The target is a stress-response A/B barrel domain-containing protein from the PVC group of bacteria. The site considered here spans helices and neighbouring strands, mixing hydrophobic side chains with polar and acidic ones.

Target sequence: MNAKSTALAGLACLLTGCTTMRNSTTTEKPMIVHSVFFKLKHDKGSQAEAGFLAQAAELSGIPGVENFQTLKETSPKNNFDFGLSMEFADQAAYDGYNTHPDHVRFVQEVWLKEVVEFQEIDYVPIAD

The binder is a nanobody that starts as: QVQLQESGGGLVQAGDSLRLSCAASGRTFYLYAMGWFRQAPGKEREFVAGINTKDGSTHYADFVKGRFTISRDNVKNTVYLQMNSLKPEDTAVYYCAARVFDASLEYAVVYFYWGQGTQVTVSS

The two are predicted to dock like this:
């Protein structure tokens, strides 16, 4: 499991022993959970199906995407076969994903041509 | 597989009103939002107004400031832009656009379906 990286930079003060204490401010606890469930036009088990999923997995490299998953449905409760799940720290990160050239290209060149049915559901954690 | 057709543009005088229409056809059930963009000669295309097709919420560019109203007819899959108190600087080609994913309504790069545009000319 990868922990979140914190970049820390400081300038030491030599005269009075002052210490720069980095505070990590993570006040926005509600992350955005972005999920989409979908059905492809490709035959189950085909090379085209695997190719789609491999291209979708590359979205995990877009800055701000966290906890990316490609998911396979295992129950007959709906018409979808697969899902993508990912998380964003805030709306700015989500907007950056939506407008990122790799995401725009994936939607135009792959998603719109190969997905026949889908549902998008976004969440935030319920605060306690 | 969504087609968008604008209508209602034309030549009007400053202070007049004009109503644009955008009819969507094809696989419209999956559309998340529709909106209007405009482009004046030599300028970049800019957001005017958008409407969420699921909950009807709207968003407007700052320069609109109550002069324009976006609305939708769910039965006809048609979005309207009522433009009041028109100014010469509103002269542009107005484009209808649509998208399938949730995002802030103003980002043109996430609108994947576009109409051909309708010319609005406002003379002084």
């Amino acid at each position: 499991m990868n922990a979140k990286s914190t970049a820390l930079a400081g300038l030491a003060c030599l005269l009075t022993g002052c210490t720069t204490m980095r505070n990590s401010t993570t006040t926005e606890k509600p992350m955005i959970v972005h999920s989409v469930f979908f059905k492809l036009k490709h035959d189950k088990g085909s090379q085209a199906e695997a190719g789609f999923l491999a291209q979708a997995a590359e979205l995990s490299g877009i800055p701000g995407v966290e906890n990316f998953q490609t998911l396979k449905e295992t129950s007959p409760k709906n018409n979808f076969d697969f899902g993508l799940s990912m998380e964003f720290a805030d709306q700015a990160a989500y907007d950056g994903y939506n407008t990122h050239p790799d995401h725009v290209r994936f939607v135009q060149e792959v998603w719109l041509k190969e997905v026949v049915e889908f549902q998008e559901i976004d969440y935030v954690p319920i605060a306690d | 597989q969504v087609q968008l057709q604008e209508s209602g543009g034309g030549l009007v005088q400053a202070g007049d009103s004009l109503r644009l229409s955008c009819a969507a056809s094809g696989r419209t059930f999956y559309l998340y939002a529709m909106g209007w963009f405009r482009q004046a000669p030599g300028k970049e295309r800019e957001f005017v107004a958008g409407i969420n097709t699921k909950d009807g919420s709207t968003h407007y560019a700052d320069f609109v400031k109550g002069r324009f109203t976006i609305s939708r007819d769910n039965v006809k899959n048609t979005v309207y832009l009522q433009m009041n108190s028109l100014k010469p600087e509103d002269t542009a080609v107005y484009y209808c656009a649509a998208r399938v994913f949730d995002a802030s309504l103003e980002y043109a790069v996430v609108y994947f379906y576009w109409g051909q545009g309708t010319q609005v000319t406002v003379s002084s």

All structures and effects described come from computational prediction rather than measurement, and real binding may differ. Numbering is sequential along each chain, not by an antibody scheme. Each step mutates the incumbent, meaning the best binder so far.

## Step 1: Positions 27 and 100

Is R27->N + V100->T predicted to weaken or strengthen the binder's grip?

Result: Weaken it. Neither the starting design nor this CDR1 and CDR3 variant can be placed reliably on the target, so contacts offer no explanation.

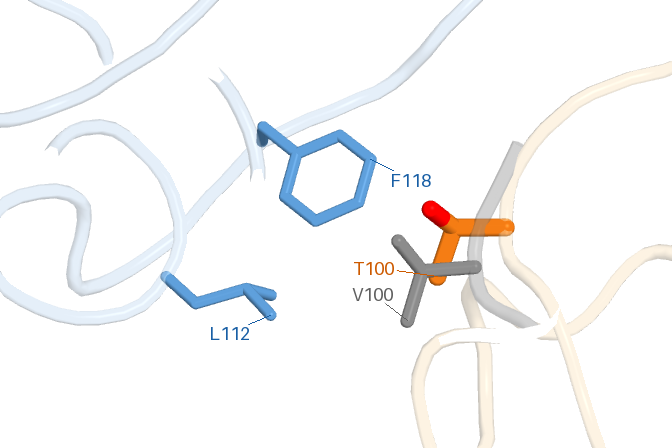
V100->T near target L112 and F118, with the old side chain gray, the new one orange and target residues blue. Only one of the repeated predictions is pictured each time, with dashes for its possible hydrogen bonds; some don't hold up in repeat predictions, and the text doesn't count them.

## Step 2: Positions 109 and 112

Does V109->F + F112->Y compromise binding relative to the incumbent?

Result: Yes, predicted binding suffers. Both mutations enlarge CDR3 side chains, but with no dependable binding arrangement before or after, neither can be blamed. The starting design stays.

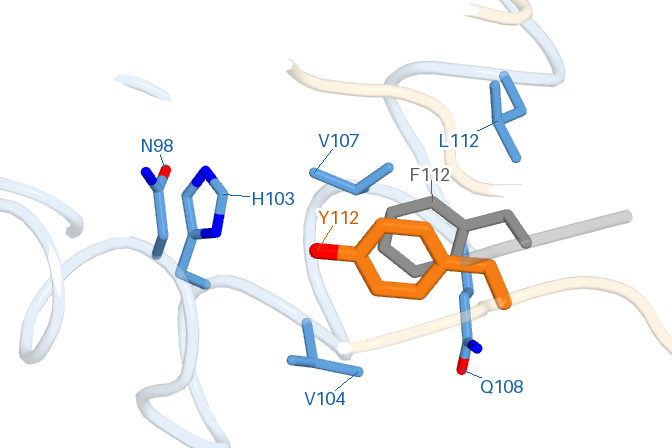
F112->Y beside target V104, V107, Q108 and L112.

## Step 3: Positions 29 and 102

Should F29->W + D102->S be avoided?

Result: No, it boosts predicted binding, and both mutations carry forward. The binder now settles into a defined position. In CDR3, S102 hydrogen-bonds through its backbone to target N98 and E120, and through its side chain to target E120 and D122. Removing a negative charge beside two acidic residues plausibly relieves repulsion. W29 in CDR1 only grazes target V116 and E117, although its contribution cannot be separated.

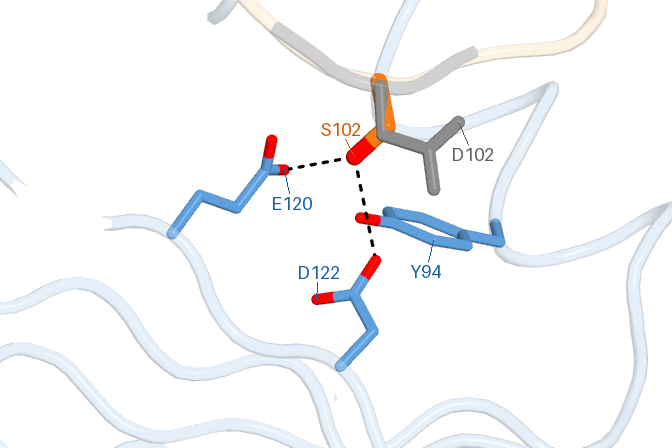
D102->S beside target Y94, E120 and D122.

## Step 4: Positions 104, 107 and 109

Which better describes S104->E + Y107->R + V109->T: stronger than the incumbent, or weaker?

Result: Much weaker, by prediction. In the incumbent's CDR3, S104 and Y107 hydrogen-bond to target D95, Y107 rests against target D95 and T99, and V109 meets target T99 and V104. The variant has no reliable placement. Glutamate may repel D95, while the other mutations may spoil the packing.

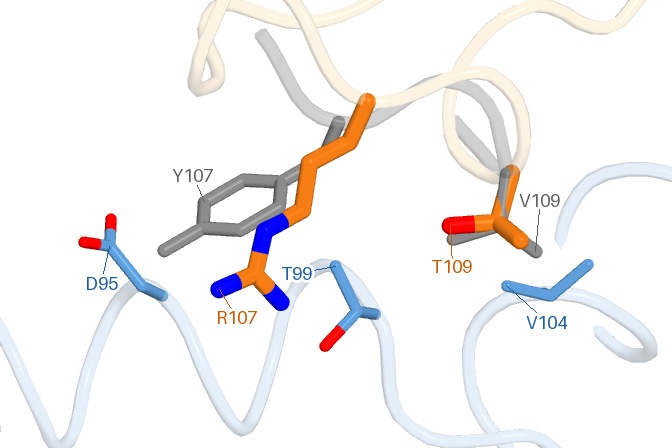
Y107->R + V109->T beside target D95, T99 and V104.

## Step 5: Position 103

Is the A103->W version a better binder than the incumbent?

Result: No, it is predicted to be poorer. A103 in CDR3 sits against target N98, and with tryptophan the binder's position becomes uncertain. The space probably cannot hold so large a ring.

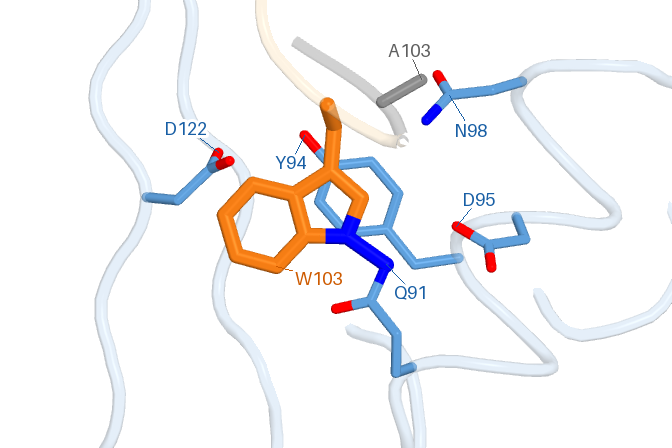
A103->W among target Y94, D95, N98 and D122.

## Step 6: Position 112

Does F112->Y alone weaken or strengthen the modelled grip?

Result: It strengthens it, and Y112 joins the incumbent. Both rings lie against target V104, V107, Q108 and L112, so the contacts do not explain the gain. The hydroxyl may suit the polar edge of this patch. The same mutation appears in the losing step 2, but with another mutation and in a different background.

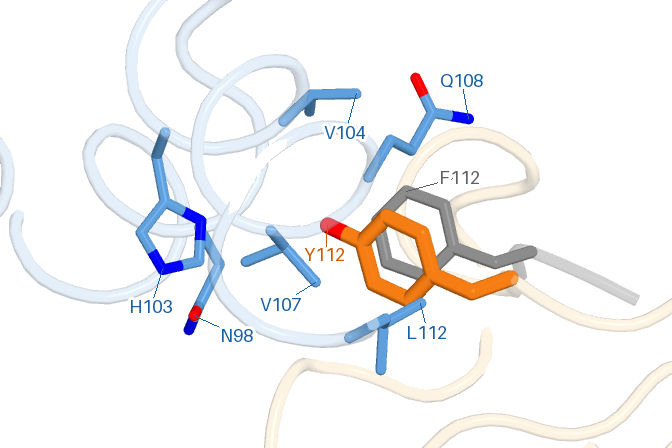
F112->Y with target V104, V107, Q108 and L112.

## Step 7: Positions 30, 101 and 110

Does Y30->H + F101->V + V110->I compromise predicted binding?

Result: Yes, severely. In the incumbent, Y30 of CDR1 leans on target F118. In CDR3, F101 nestles among target V107, W111, F118 and E120, while V110 touches target N98 and T99. The variant loses its defined placement. Shrinking F101 could leave a hydrophobic gap, though any of the mutations may contribute.

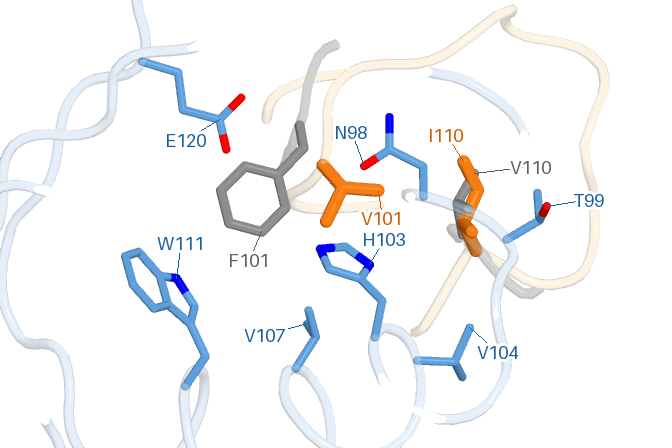
F101->V + V110->I near target N98, T99, V107 and W111.

## Step 8: Positions 107 and 112

Should Y107->H + Y112->W be avoided?

Result: Yes, expected binding drops sharply, and no convincing complex forms in the model. Histidine may cover target D95 and T99 less well than tyrosine does, and tryptophan may crowd the helical surface around target V107 and Q108.

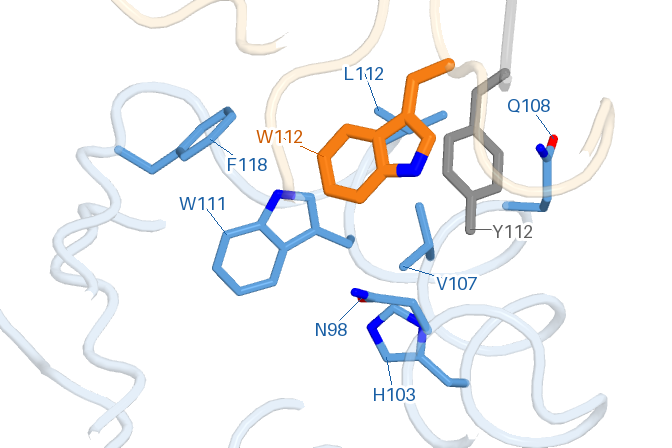
Y112->W beside target V107, Q108, W111 and L112.

## Step 9: Positions 107 and 110

Is Y107->F + V110->M better described as stronger or weaker than the incumbent?

Result: Far weaker in the prediction, with no settled position on the target. Phenylalanine lacks the hydroxyl that could suit target D95, and methionine puts a longer chain where valine fits against target N98 and T99. Either could be responsible.

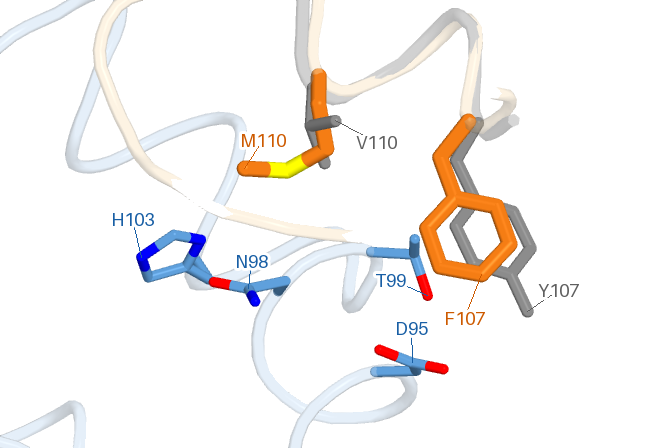
Y107->F + V110->M near target D95, N98, T99 and H103.

## Step 10: Positions 101 and 112

Does F101->L + Y112->F make a better binder than the incumbent?

Result: No, it is predicted to be much poorer, and its placement is uncertain. It undoes the gain of step 6 and also removes the ring facing target W111 and F118. Leucine is hydrophobic, but may lack the flat shape that suits those aromatic neighbours.

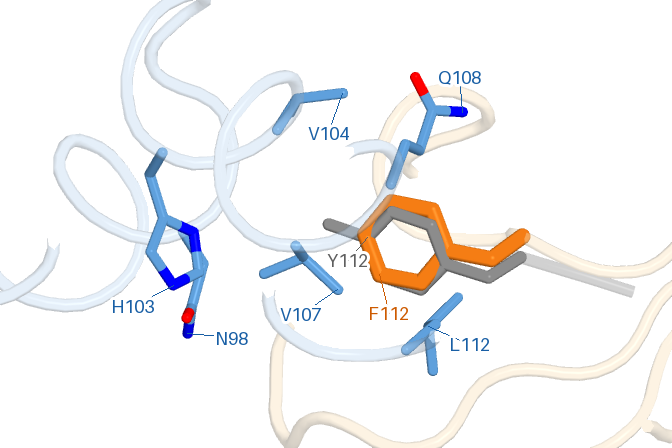
Y112->F beside target V104, V107, Q108 and L112.

## Step 11: Positions 100, 101 and 113

Does V100->I + F101->W + Y113->D weaken or strengthen the grip?

Result: It greatly weakens the predicted grip. The incumbent's V100 touches target F118, and its Y113, also in CDR3, covers target L112. The variant cannot be placed with confidence. Extra bulk at 100 and 101 may overfill the hydrophobic patch, and aspartate is a poor partner for leucine.

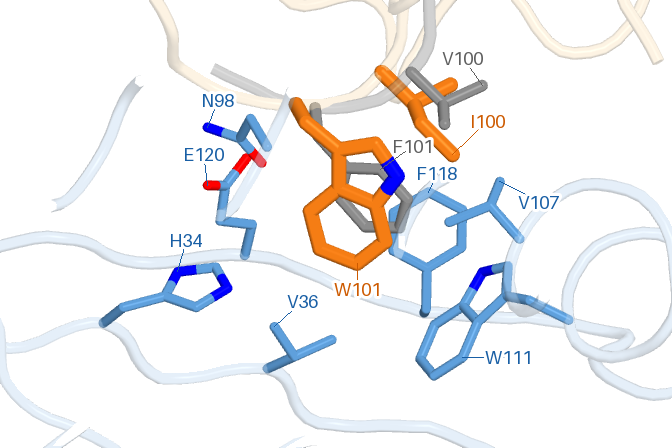
V100->I + F101->W among target V107, W111, F118 and E120.

## Step 12: Positions 30 and 113

Does Y30->F + Y113->V compromise binding relative to the incumbent?

Result: Yes, computed binding falls steeply. Binder F30 keeps the contact with target F118, whereas V113 no longer holds target L112. This points to the shortened side chain at 113, without ruling out a role for the hydroxyl at 30.

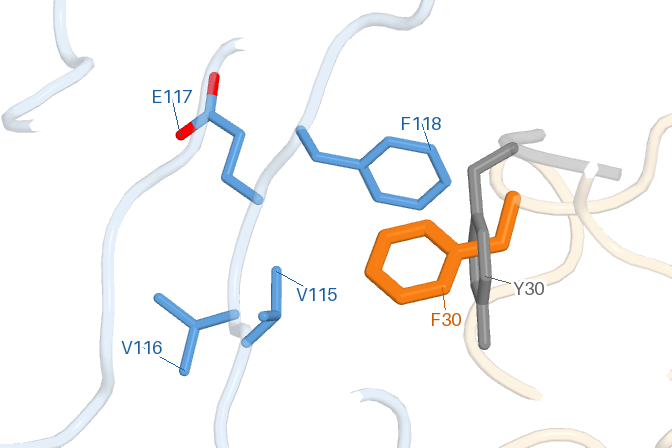
Y30->F beside target V115, V116, E117 and F118.

## Step 13: Positions 52, 53 and 99

Should N52->K + T53->L + R99->Q be avoided?

Result: No, it greatly boosts predicted binding, and all three mutations carry forward. Positions 52 and 53 in CDR2 and 99 in CDR3 make no lasting target contact before or after. Binder S102 even loses its side-chain hydrogen bonds to target Y94, E120 and D122. Contacts therefore do not explain the gain, though an indirect effect on loop shape is possible.

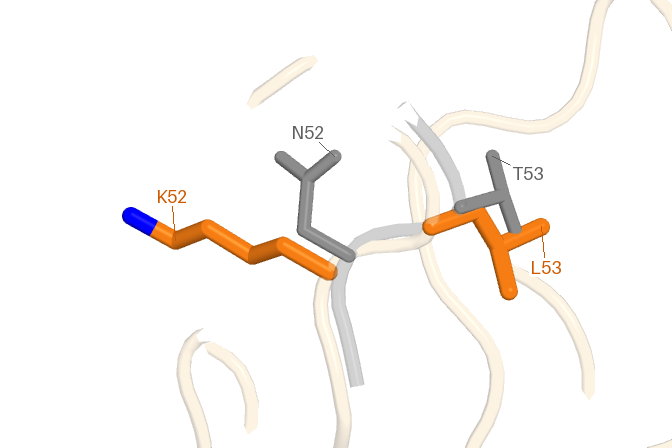
N52->K + T53->L, with no target residue close enough to draw.

## Step 14: Position 101

Which better describes F101->Y: a stronger binder than the incumbent, or a weaker one?

Result: A much weaker one, as modelled. The ring keeps target V107 but trades target W111, F118 and E120 for N98 and H103. Binder V100 also loses target F118, and binder Y112 loses target V104. The added hydroxyl probably fits poorly in the hydrophobic patch, displacing the ring and its neighbours.

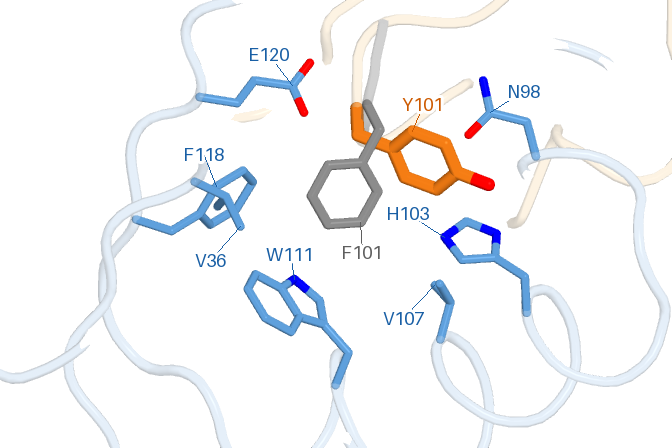
F101->Y among target N98, H103, V107, W111 and F118.

## Step 15: Positions 102, 112 and 113

Is the S102->Y + Y112->L + Y113->K version better than the incumbent?

Result: No, it is predicted to be far poorer. Binder Y102 keeps the backbone bond to target N98 but not to E120. Leucine at binder position 112 retains only target V107 and Q108, and K113 merely brushes target L112.

Elsewhere, binder R27, V100 and F101 lose their holds on target V116, F118 and W111, respectively. New contacts from binder Y30 to target L112, and from binder Y32 to target F118 and E120, apparently fail to compensate.

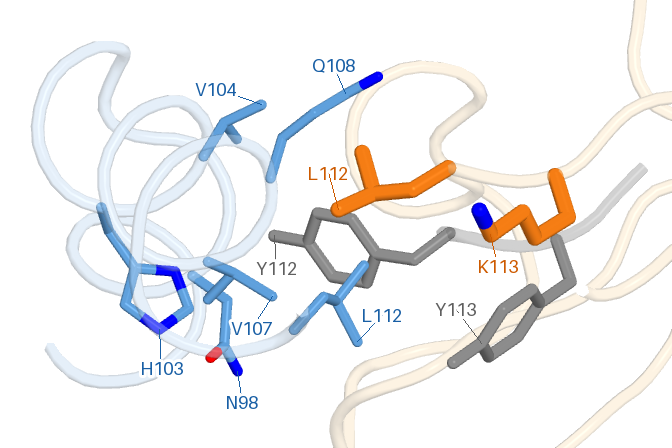
Y112->L + Y113->K near target V104, V107, Q108 and L112.

## The resulting design

The best design carries F29->W + N52->K + T53->L + R99->Q + D102->S + F112->Y. It has a confidently modelled interface and is predicted to bind far better than the start.

Its sequence is: QVQLQESGGGLVQAGDSLRLSCAASGRTWYLYAMGWFRQAPGKEREFVAGIKLKDGSTHYADFVKGRFTISRDNVKNTVYLQMNSLKPEDTAVYYCAAQVFSASLEYAVVYYYWGQGTQVTVSS

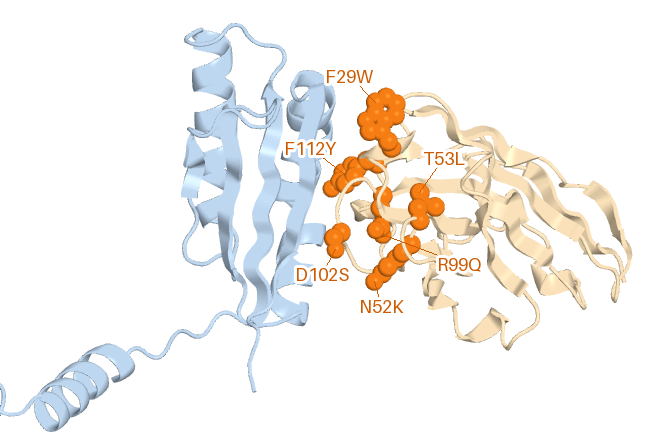
The whole complex, with the target pale blue, the binder pale orange and side chains that differ from the start as orange spheres.

The predictions favor an interface carried mainly by CDR3. The clearest preference is phenylalanine at binder position 101, against target V107, W111 and F118. Tyrosine is favored at 112, along the target helix, and a small residue at 103, beside target N98. Evidence from combined mutations supports neutral serines at 102 and 104 near target acids, tyrosines at 107 and 113, and compact valines at 100, 109 and 110. From CDR1, R27 and Y30 hydrogen-bond to the backbone of target V116. Binder K52, L53 and Q99 are favored as a group despite making no steady contact.

The predictions argue against a hydroxyl on the ring at 101 and bulk at 103. More tentatively, they disfavor negative charge near target D95, E120 and D122, and any loss of aromatic cover over target L112.